Changing a minibinder against a Vagococcus thioesterase-like protein

The target is a fluoroacetyl-CoA-specific thioesterase-like domain-containing protein from Vagococcus, possibly just one domain of it, with this sequence: MKEFKKSYLPKESHSAKVMGSGTLNVLATPAVVAFAENCCERLLANELKEGQASVGTWIDMKHKRASKTESKVVVCATIIEQTPKGASFEFEVTCGDTVIATGQHKRAVIDVERFMANI

The starting design is a minibinder of 67 residues: DNEWGELVEVVNGARLTARLERVRVDGQVVETLRTRPVVSRPLSPAEQAEVDRAMEQLVADLKRQMQ

Co-folded model of the target and the binder:
């Protein structure tokens, strides 16, 4: 089992107000989703062969608590299932000692040249 | 606030942790890397060699993941 934690420092551009996902100057749900996906993608990246990448196919996140736009968050991701064709992840997002989000994510492994040719 | 990443893996019952942290010193960003192997039982020489190799790989992986 491999676990990866990564810190993210949100900017004003990650606020709900700026992203348009709400009117308040708080860290936006879609920004938390993006951080969670990045952590999962980076965790899986080292398992891939030359010429491969992964693409997100599904994400489910509960954004349980608000946090300030410029407060650091930490994503902790683990691979719960992996095959040559893809992987599933669990993740938790914290701000300080508080869990602000939890979820699951799935990524497919693709050949970059073939994938890009068929868009 | 420092940007950081931490990769944890279990190999032969040993818990291997690598942590990379970006620290600002005199306006420049300096990366620090720390490793922590925690072994819960005696390992054979073959098992220890696997753990040592796994730690080296974990460090390389973490560096790439943080780029």
């Amino acid at each position: 089992m491999k676990e990866f934690k990564k810190s993210y420092l949100p900017k004003e551009s990650h606020s709900a107000k700026v992203m348009g996902s709400g009117t308040l100057n708080v860290l936006a749900t879609p920004a938390v989703v993006a951080f969670a996906e990045n952590c999962c993608e980076r965790l899986l990246a080292n398992e891939l062969k030359e010429g491969q990448a992964s693409v997100g196919t599904w994400i489910d996140m509960k954004h349980k608590r608000a946090s300030k736009t410029e407060s650091k968050v930490v994503v902790c991701a683990t691979i719960i299932e992996q095959t040559p064709k893809g992987a599933s992840f669990e993740f938790e997002v914290t701000c300080g000692d508080t869990v602000i989000a939890t979820g699951q994510h799935k990524r497919a492994v693709i050949d970059v040249e073939r994938f890009m040719a068929n868009i | 606030d420092n940007e950081w990443g931490e990769l944890v893996e279990v190999v032969n019952g040993a818990r291997l942790t690598a942590r990379l942290e970006r620290v600002r010193v005199d306006g420049q960003v300096v990366e620090t890397l720390r490793t922590r192997p925690v072994v819960s039982r005696p390992l054979s020489p073959a098992e220890q060699a696997e753990v040592d190799r796994a730690m080296e790989q974990l460090v390389a992986d973490l560096k790439r993941q943080m780029q």

All structures and outcomes here are computed, so even a believable effect on binding remains an unmeasured prediction.

The site centres on the target's N-terminal strand, from Lys2 to Ser7. Around it lie Met1 and Lys72 in loops, Val74 in another strand, and Arg42, Leu43 and Asn46 in a helix. The binder's first strand pairs with the N-terminal strand through backbone hydrogen bonds, joining binder Trp4, Glu6 and Val8 to target Ser7, Lys5 and Glu3, respectively. The end of the binder's helix meets target Phe4, Arg42 and Asn46. Each step changes the binder and is compared with the working design, the best one up to that point.

Step 1 changes leucine 62 to serine, and the result is expected to be a much weaker binder. Leu62, in the binder's helix, only grazes target Phe4, yet the serine variant cannot be placed reliably on the target. The leucine may help hold the helix against the rest of the binder, which a small polar side chain would do poorly. The change is dropped.

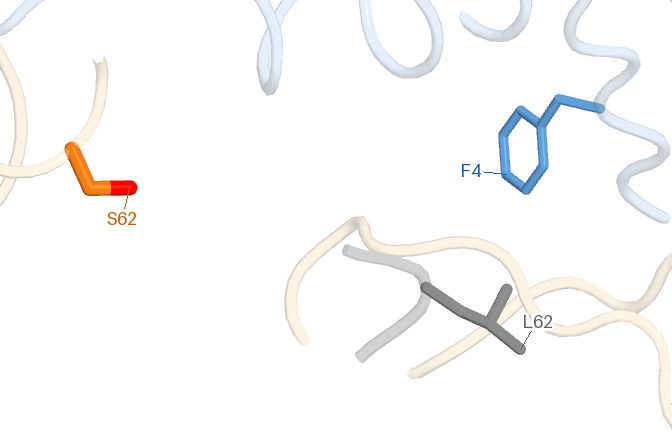
Leucine 62 to serine near target Phe4, with the variant laid onto the earlier design's pose, the old side chain in gray, the new one in orange and target residues in blue. These views use one predicted model apiece and draw its polar contacts as dashes; a bond that most other predictions lack is treated as absent in the text.

Step 2, tryptophan 4 to threonine, is predicted to impair binding. In the binder's first strand, the broad ring of Trp4 rests against target Lys5, Ser7 and Val74. Threonine keeps the backbone pairing with Ser7 and adds a hydrogen bond to it, but loses that packing. Elsewhere, binder Glu6 gains a salt bridge to target Lys5 and binder Leu62 settles against Phe4. These gains apparently cannot replace the surface the ring covers, and tryptophan stays.

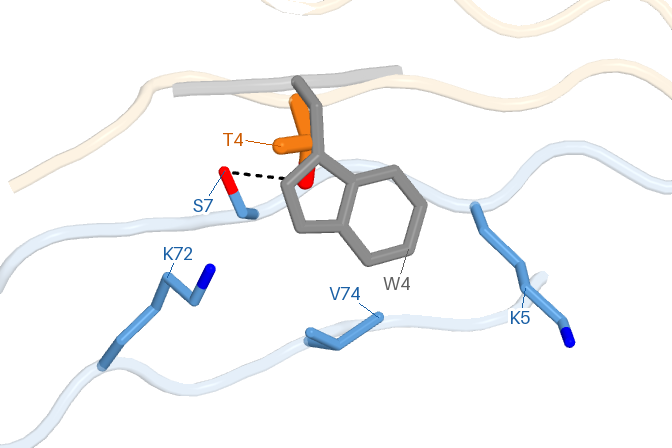
Tryptophan 4 to threonine, with target Lys5, Ser7, Lys72 and Val74.

Step 3 combines leucine 7 to isoleucine, leucine 58 to phenylalanine and glutamine 65 to aspartate. Predicted affinity decreases sharply. Beforehand, Leu7 in the first strand lies against target Lys2 and Phe4, Leu58 in the helix brushes Lys2, and Gln65 near the helix end contacts Phe4, Arg42, Leu43 and Asn46. Afterwards there is no dependable binding arrangement. Altered branching, a bulkier ring or a charge beside Phe4 could each be responsible, and all are discarded.

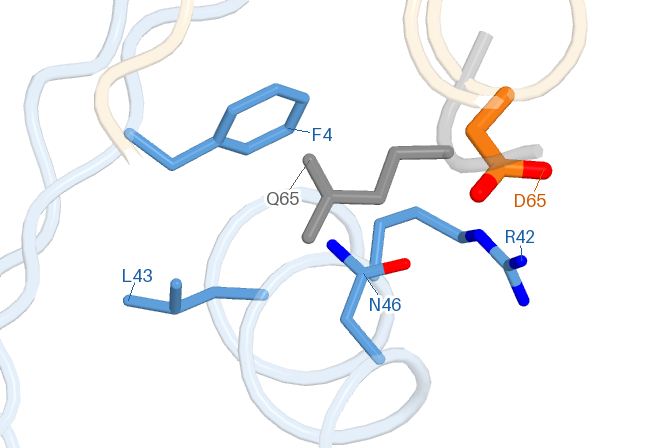
Glutamine 65 to aspartate, with target Phe4, Arg42, Leu43 and Asn46.

In step 4, leucine 33 to valine comes out ahead in the prediction. The position is in the binder's third strand, and neither side chain makes lasting contact with the target, so contacts do not explain the gain. Valine branches at its beta carbon and generally favors strands, so it may steady the binder's own sheet. Val33 enters the working design.

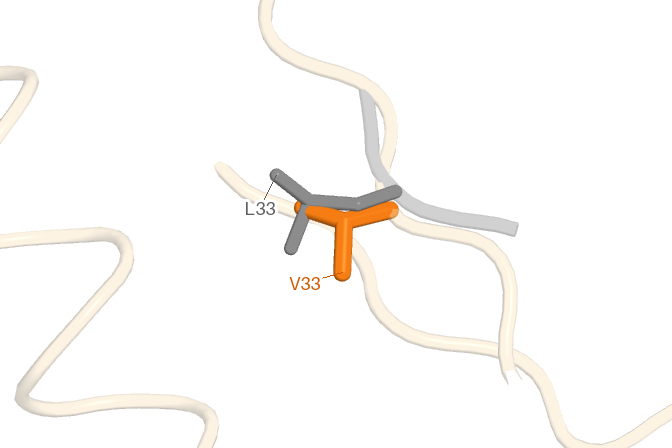
Leucine 33 to valine, with no target residue close enough to draw.

Step 5 changes valine 39 to proline and leaves predicted affinity about the same. This binder loop residue has no stable contact with the target in either form. Proline restricts the backbone, and the loop seems to accept that without benefiting. The working design keeps valine.

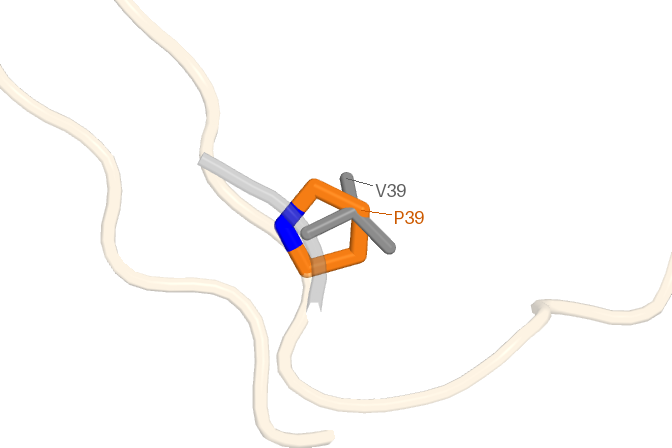
Valine 39 to proline, with no target residue in drawing range.

With glutamine 65 to leucine, step 6 comes out level in the prediction. Like glutamine, leucine touches target Phe4, Arg42 and Asn46 and makes a backbone hydrogen bond to Arg42. It trades the hydrogen bond to the backbone of Leu43 for nonpolar contact with that residue, while binder Arg15 forms a salt bridge with target Glu3. On this partly oily, partly polar patch, the exchange may simply balance out. It is not adopted.

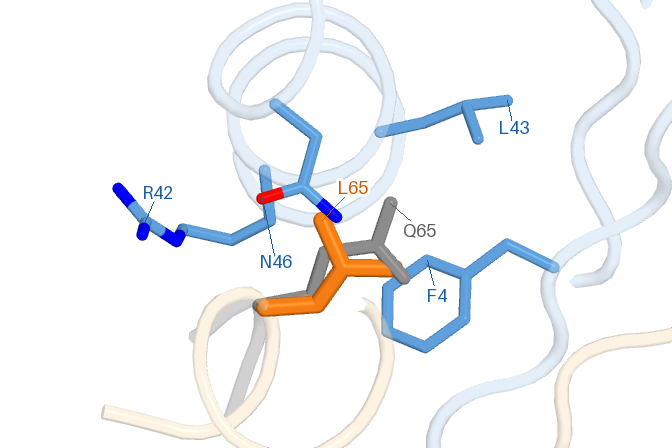
Glutamine 65 to leucine among target Phe4, Arg42, Leu43 and Asn46.

Step 7, glutamate 6 to threonine, is predicted to have little effect on binding. Both residues pair with target Lys5 through the backbone, which suggests that the negative charge in this strand position is dispensable. Elsewhere, binder Leu62 gains contact with Phe4, binder Gln65 shifts a hydrogen bond from Leu43 to Asn46, and binder Asp1 loses contact with target Lys72. Glutamate remains.

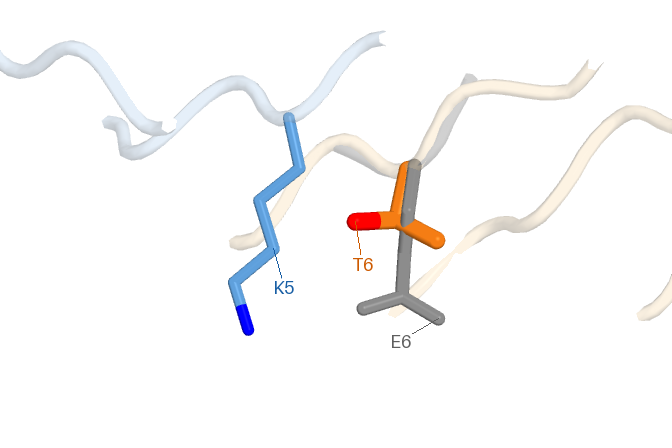
Glutamate 6 to threonine beside target Lys5.

Step 8 changes leucine 58 to isoleucine, and the variant is expected to bind about as well as the working design. Neither residue holds a contact with the target from this place in the helix. They match in size and hydrophobicity, so they probably serve the binder's fold similarly. Leucine is retained.

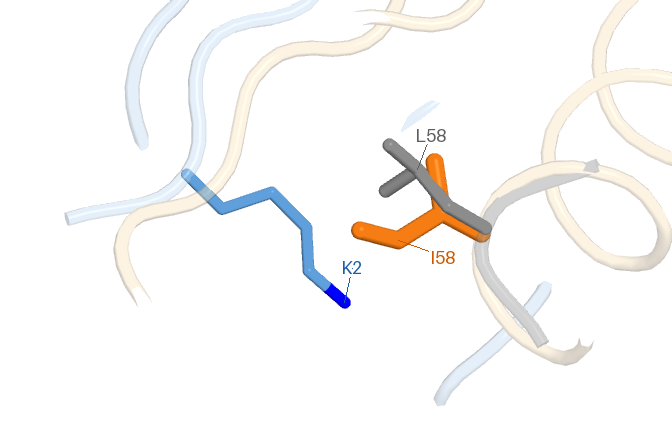
Leucine 58 to isoleucine, with target Lys2.

Step 9 brings together glycine 5 to glutamine, leucine 7 to lysine and aspartate 61 to leucine. The combination is predicted to destabilize the complex severely. In the working design, Gly5 in the first strand lightly touches target Phe4, Lys5 and Lys6, and Leu7 leans on Lys2 and Phe4. Asp61 in the helix forms a salt bridge with Lys2 and contacts Asn46. The variant has no convincing position on the target. Glutamine may crowd the paired strands, lysine brings positive charge near Lys2, and leucine cannot form a salt bridge. Their effects cannot be separated, and none is kept.

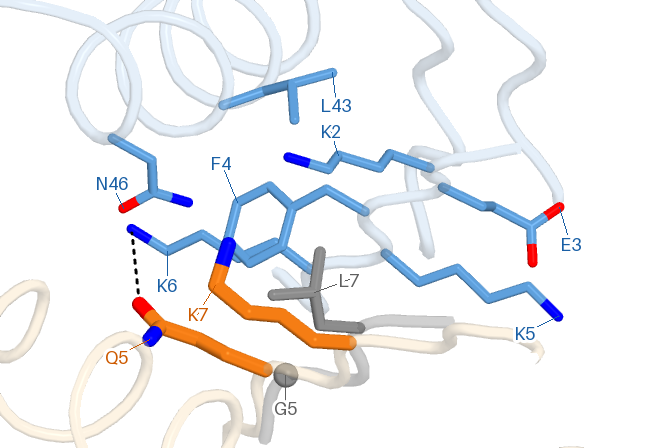
Leucine 7 to lysine and glycine 5 to glutamine, with target Lys2, Glu3, Phe4, Lys5, Lys6, Leu43 and Asn46.

In step 10, glutamine 65 to histidine leaves predicted binding essentially unchanged. Histidine keeps the contacts with target Phe4, Arg42 and Asn46, rests against Leu43 instead of hydrogen bonding to it, and adds hydrogen bonds to Asn46 and the backbone of Arg42. Binder Asp61, Arg64 and Gln67 also gain contacts with the target helix. More contacts need not mean higher predicted affinity, perhaps because polar groups must give up water to make them. Glutamine stays for this step.

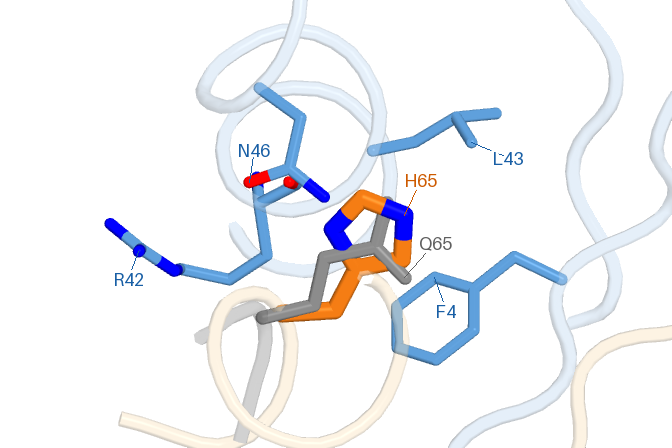
Glutamine 65 to histidine, with target Phe4, Arg42, Leu43 and Asn46.

Step 11 changes glutamate 6 to aspartate, glutamate 9 to aspartate and leucine 62 to isoleucine. This variant falls far behind in the prediction. Asp6 still pairs with target Lys5, Asp9 still touches Lys2, and Ile62 makes fuller contact with Phe4 than leucine does. However, the binder shifts on the target, and its Leu7 loses contact with Lys2. Aspartate is generally a poor strand former and isoleucine suits helices less than leucine, so either element could be disturbed. No single change can be blamed, and the set is dropped.

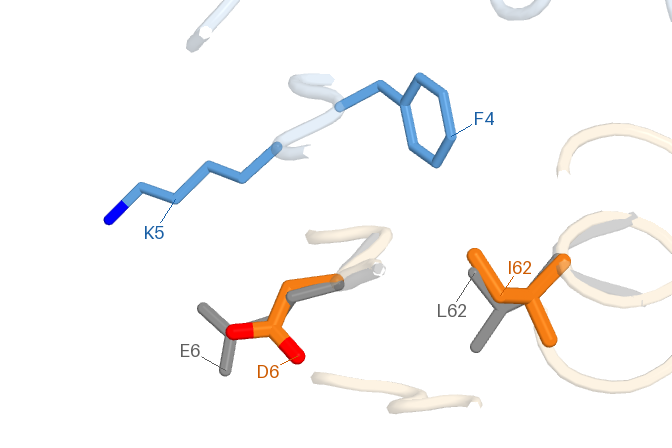
Glutamate 6 to aspartate and leucine 62 to isoleucine, with target Phe4 and Lys5.

Step 12, leucine 62 to tryptophan, is predicted to impair binding greatly. The light contact with target Phe4 gives way to a model in which the binder's placement is uncertain. With serine and tryptophan both faring badly alone, and isoleucine appearing in an unfavorable combination, this helix position seems to need something close to leucine's size and shape. Leu62 stays.

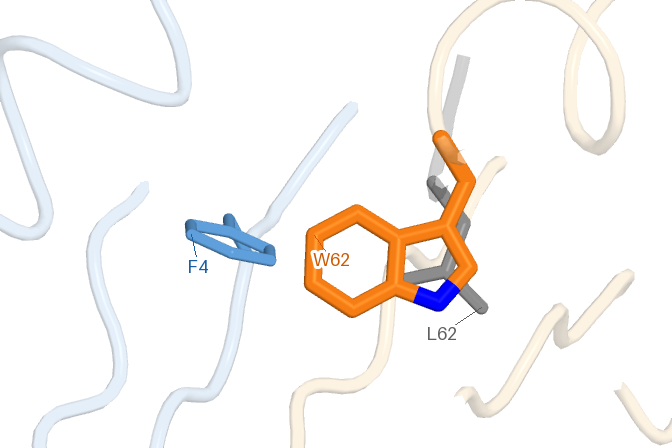
Leucine 62 to tryptophan near target Phe4.

Step 13 changes aspartate 61 to asparagine, and predicted affinity decreases. Asparagine has nearly the same shape and keeps both the packing and the backbone hydrogen bond with target Asn46. Being neutral, it loses the salt bridge to Lys2. Binder Leu7 also loses contact with Lys2, and Asp1 with Lys72, although Arg15 gains a salt bridge to Glu3. The likely lesson is that negative charge helps beside this lysine, and aspartate is kept.

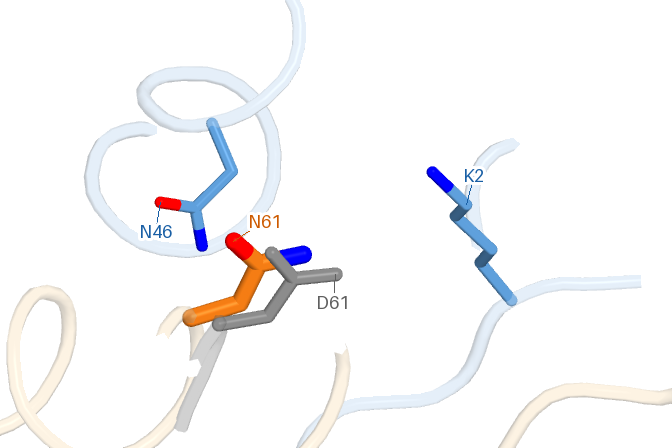
Aspartate 61 to asparagine, with target Lys2 and Asn46.

Step 14 combines asparagine 2 to histidine, glutamate 9 to threonine and glutamate 21 to aspartate. The result is expected to be a stronger binder. In the first strand, His2 preserves asparagine's backbone hydrogen bond to target Lys72, while Thr9 exchanges contact with Lys2 for a hydrogen bond to the backbone of Met1. Position 21, in the second strand, stays clear of the target. Binder Gln65 moves a hydrogen bond from Leu43 to Asn46, and Asp1 releases Lys72. Threonine suits strands and may secure the end of the pairing, but the gain belongs to the group. All three changes join Val33 in the working design.

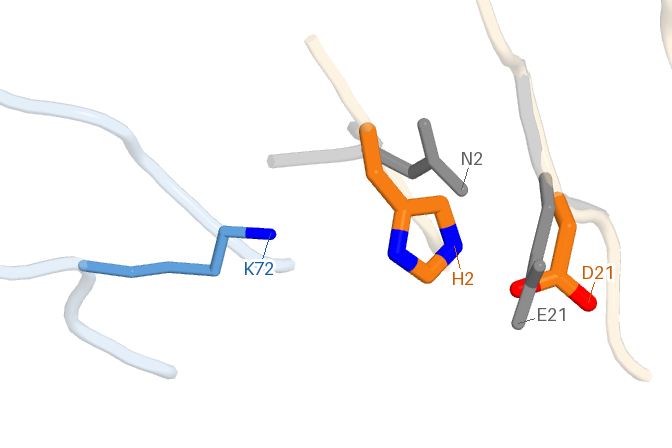
Asparagine 2 to histidine and glutamate 21 to aspartate, with target Lys72.

In step 15, glutamate 6 to tryptophan is predicted to destabilize the complex markedly. Tryptophan preserves the backbone pairing with target Lys5 and adds side-chain contact with it, so the contacts do not account for the loss. One possibility is that a large ring is awkward to accommodate on this part of the strand. The change is discarded.

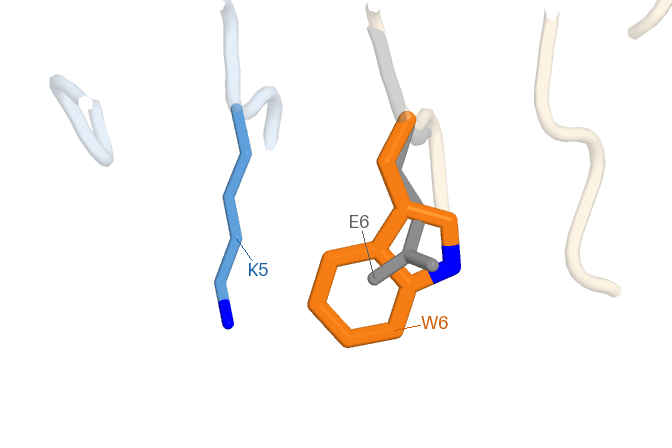
Glutamate 6 to tryptophan beside target Lys5.

Step 16, glutamine 65 to serine, is predicted to improve binding. Serine gives up packing against target Leu43 and Asn46 but still touches Phe4 and Arg42. It keeps the hydrogen bonds to Arg42 and Asn46 and adds one from its side chain to the backbone of Arg42. Histidine makes a similar bond without benefit, so that bond alone is an unlikely explanation. A short, neutral hydroxyl side chain may reach these partners with less crowding and less loss of flexibility. Ser65 is carried forward.

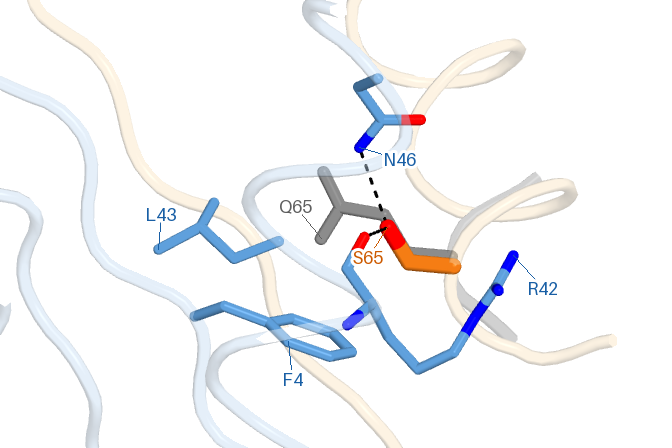
Glutamine 65 to serine, with target Phe4, Arg42, Leu43 and Asn46.

Step 17 changes glutamine 67 to methionine, with no appreciable change in predicted affinity. This residue forms the binder's C-terminal tip and only skims target Arg42 in either form. A more hydrophobic side chain presumably finds little to bury there, and glutamine remains.

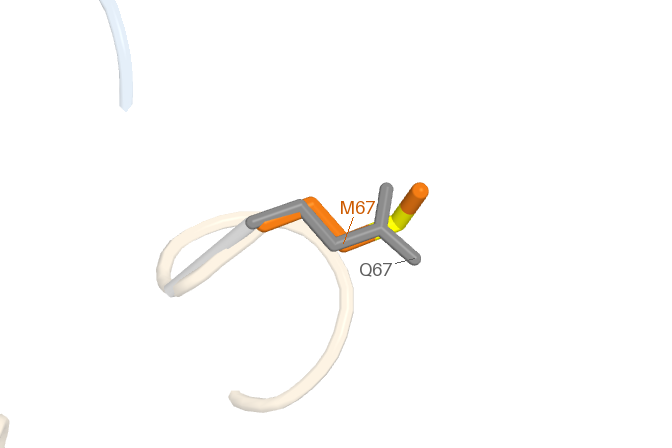
Glutamine 67 to methionine, with no target residue near enough to show.

In step 18, glutamate 6 to histidine comes out behind in the prediction. Like tryptophan, histidine keeps the backbone pairing and adds contact with target Lys5, though the penalty is smaller. Since threonine is tolerated, the trouble may lie in adding a ring more than in removing a charge. Glu6 is retained.

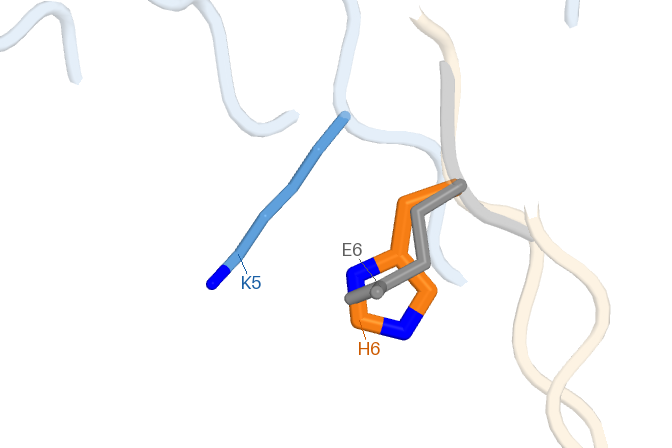
Glutamate 6 to histidine beside target Lys5.

The best design is the one from step 16, which carries His2, Thr9, Asp21, Val33 and Ser65. Its interface is modelled with confidence, and it is expected to be a much stronger binder than the starting design. Its sequence is: DHEWGELVTVVNGARLTARLDRVRVDGQVVETVRTRPVVSRPLSPAEQAEVDRAMEQLVADLKRSMQ

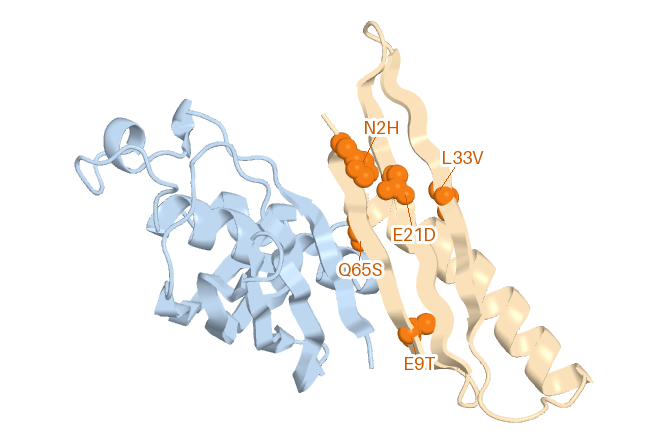
The whole final complex, with the target in pale blue, the binder in pale orange and side chains that differ from the start as orange spheres.

Against this target, the predictions favor a binder strand that pairs with target Glu3, Lys5 and Ser7, backed by a helix that meets Arg42 and Asn46. On the strand, they favor a large aromatic side chain at binder position 4 to cover target Lys5, Ser7 and Val74, and glutamate or threonine at position 6. The best design also keeps Gly5 and sets Leu7 against target Phe4, with His2 and Thr9 hydrogen bonding to target Lys72 and Met1, although these positions are never varied alone.

On the helix, the predictions favor aspartate over asparagine at position 61, even though the salt bridge to target Lys2 is not evident in the final model. They also favor leucine at 62 and a small hydroxyl side chain at 65. Binder Arg64 hydrogen bonds to target Arg42 and Asn46, and binder Met66 lies against Phe4 and Lys6. Away from the interface, valine is preferred at 33. The changes to avoid, by these predictions, are shrinking Trp4, placing an aromatic ring at position 6, neutralizing Asp61, and making position 62 much smaller or much larger.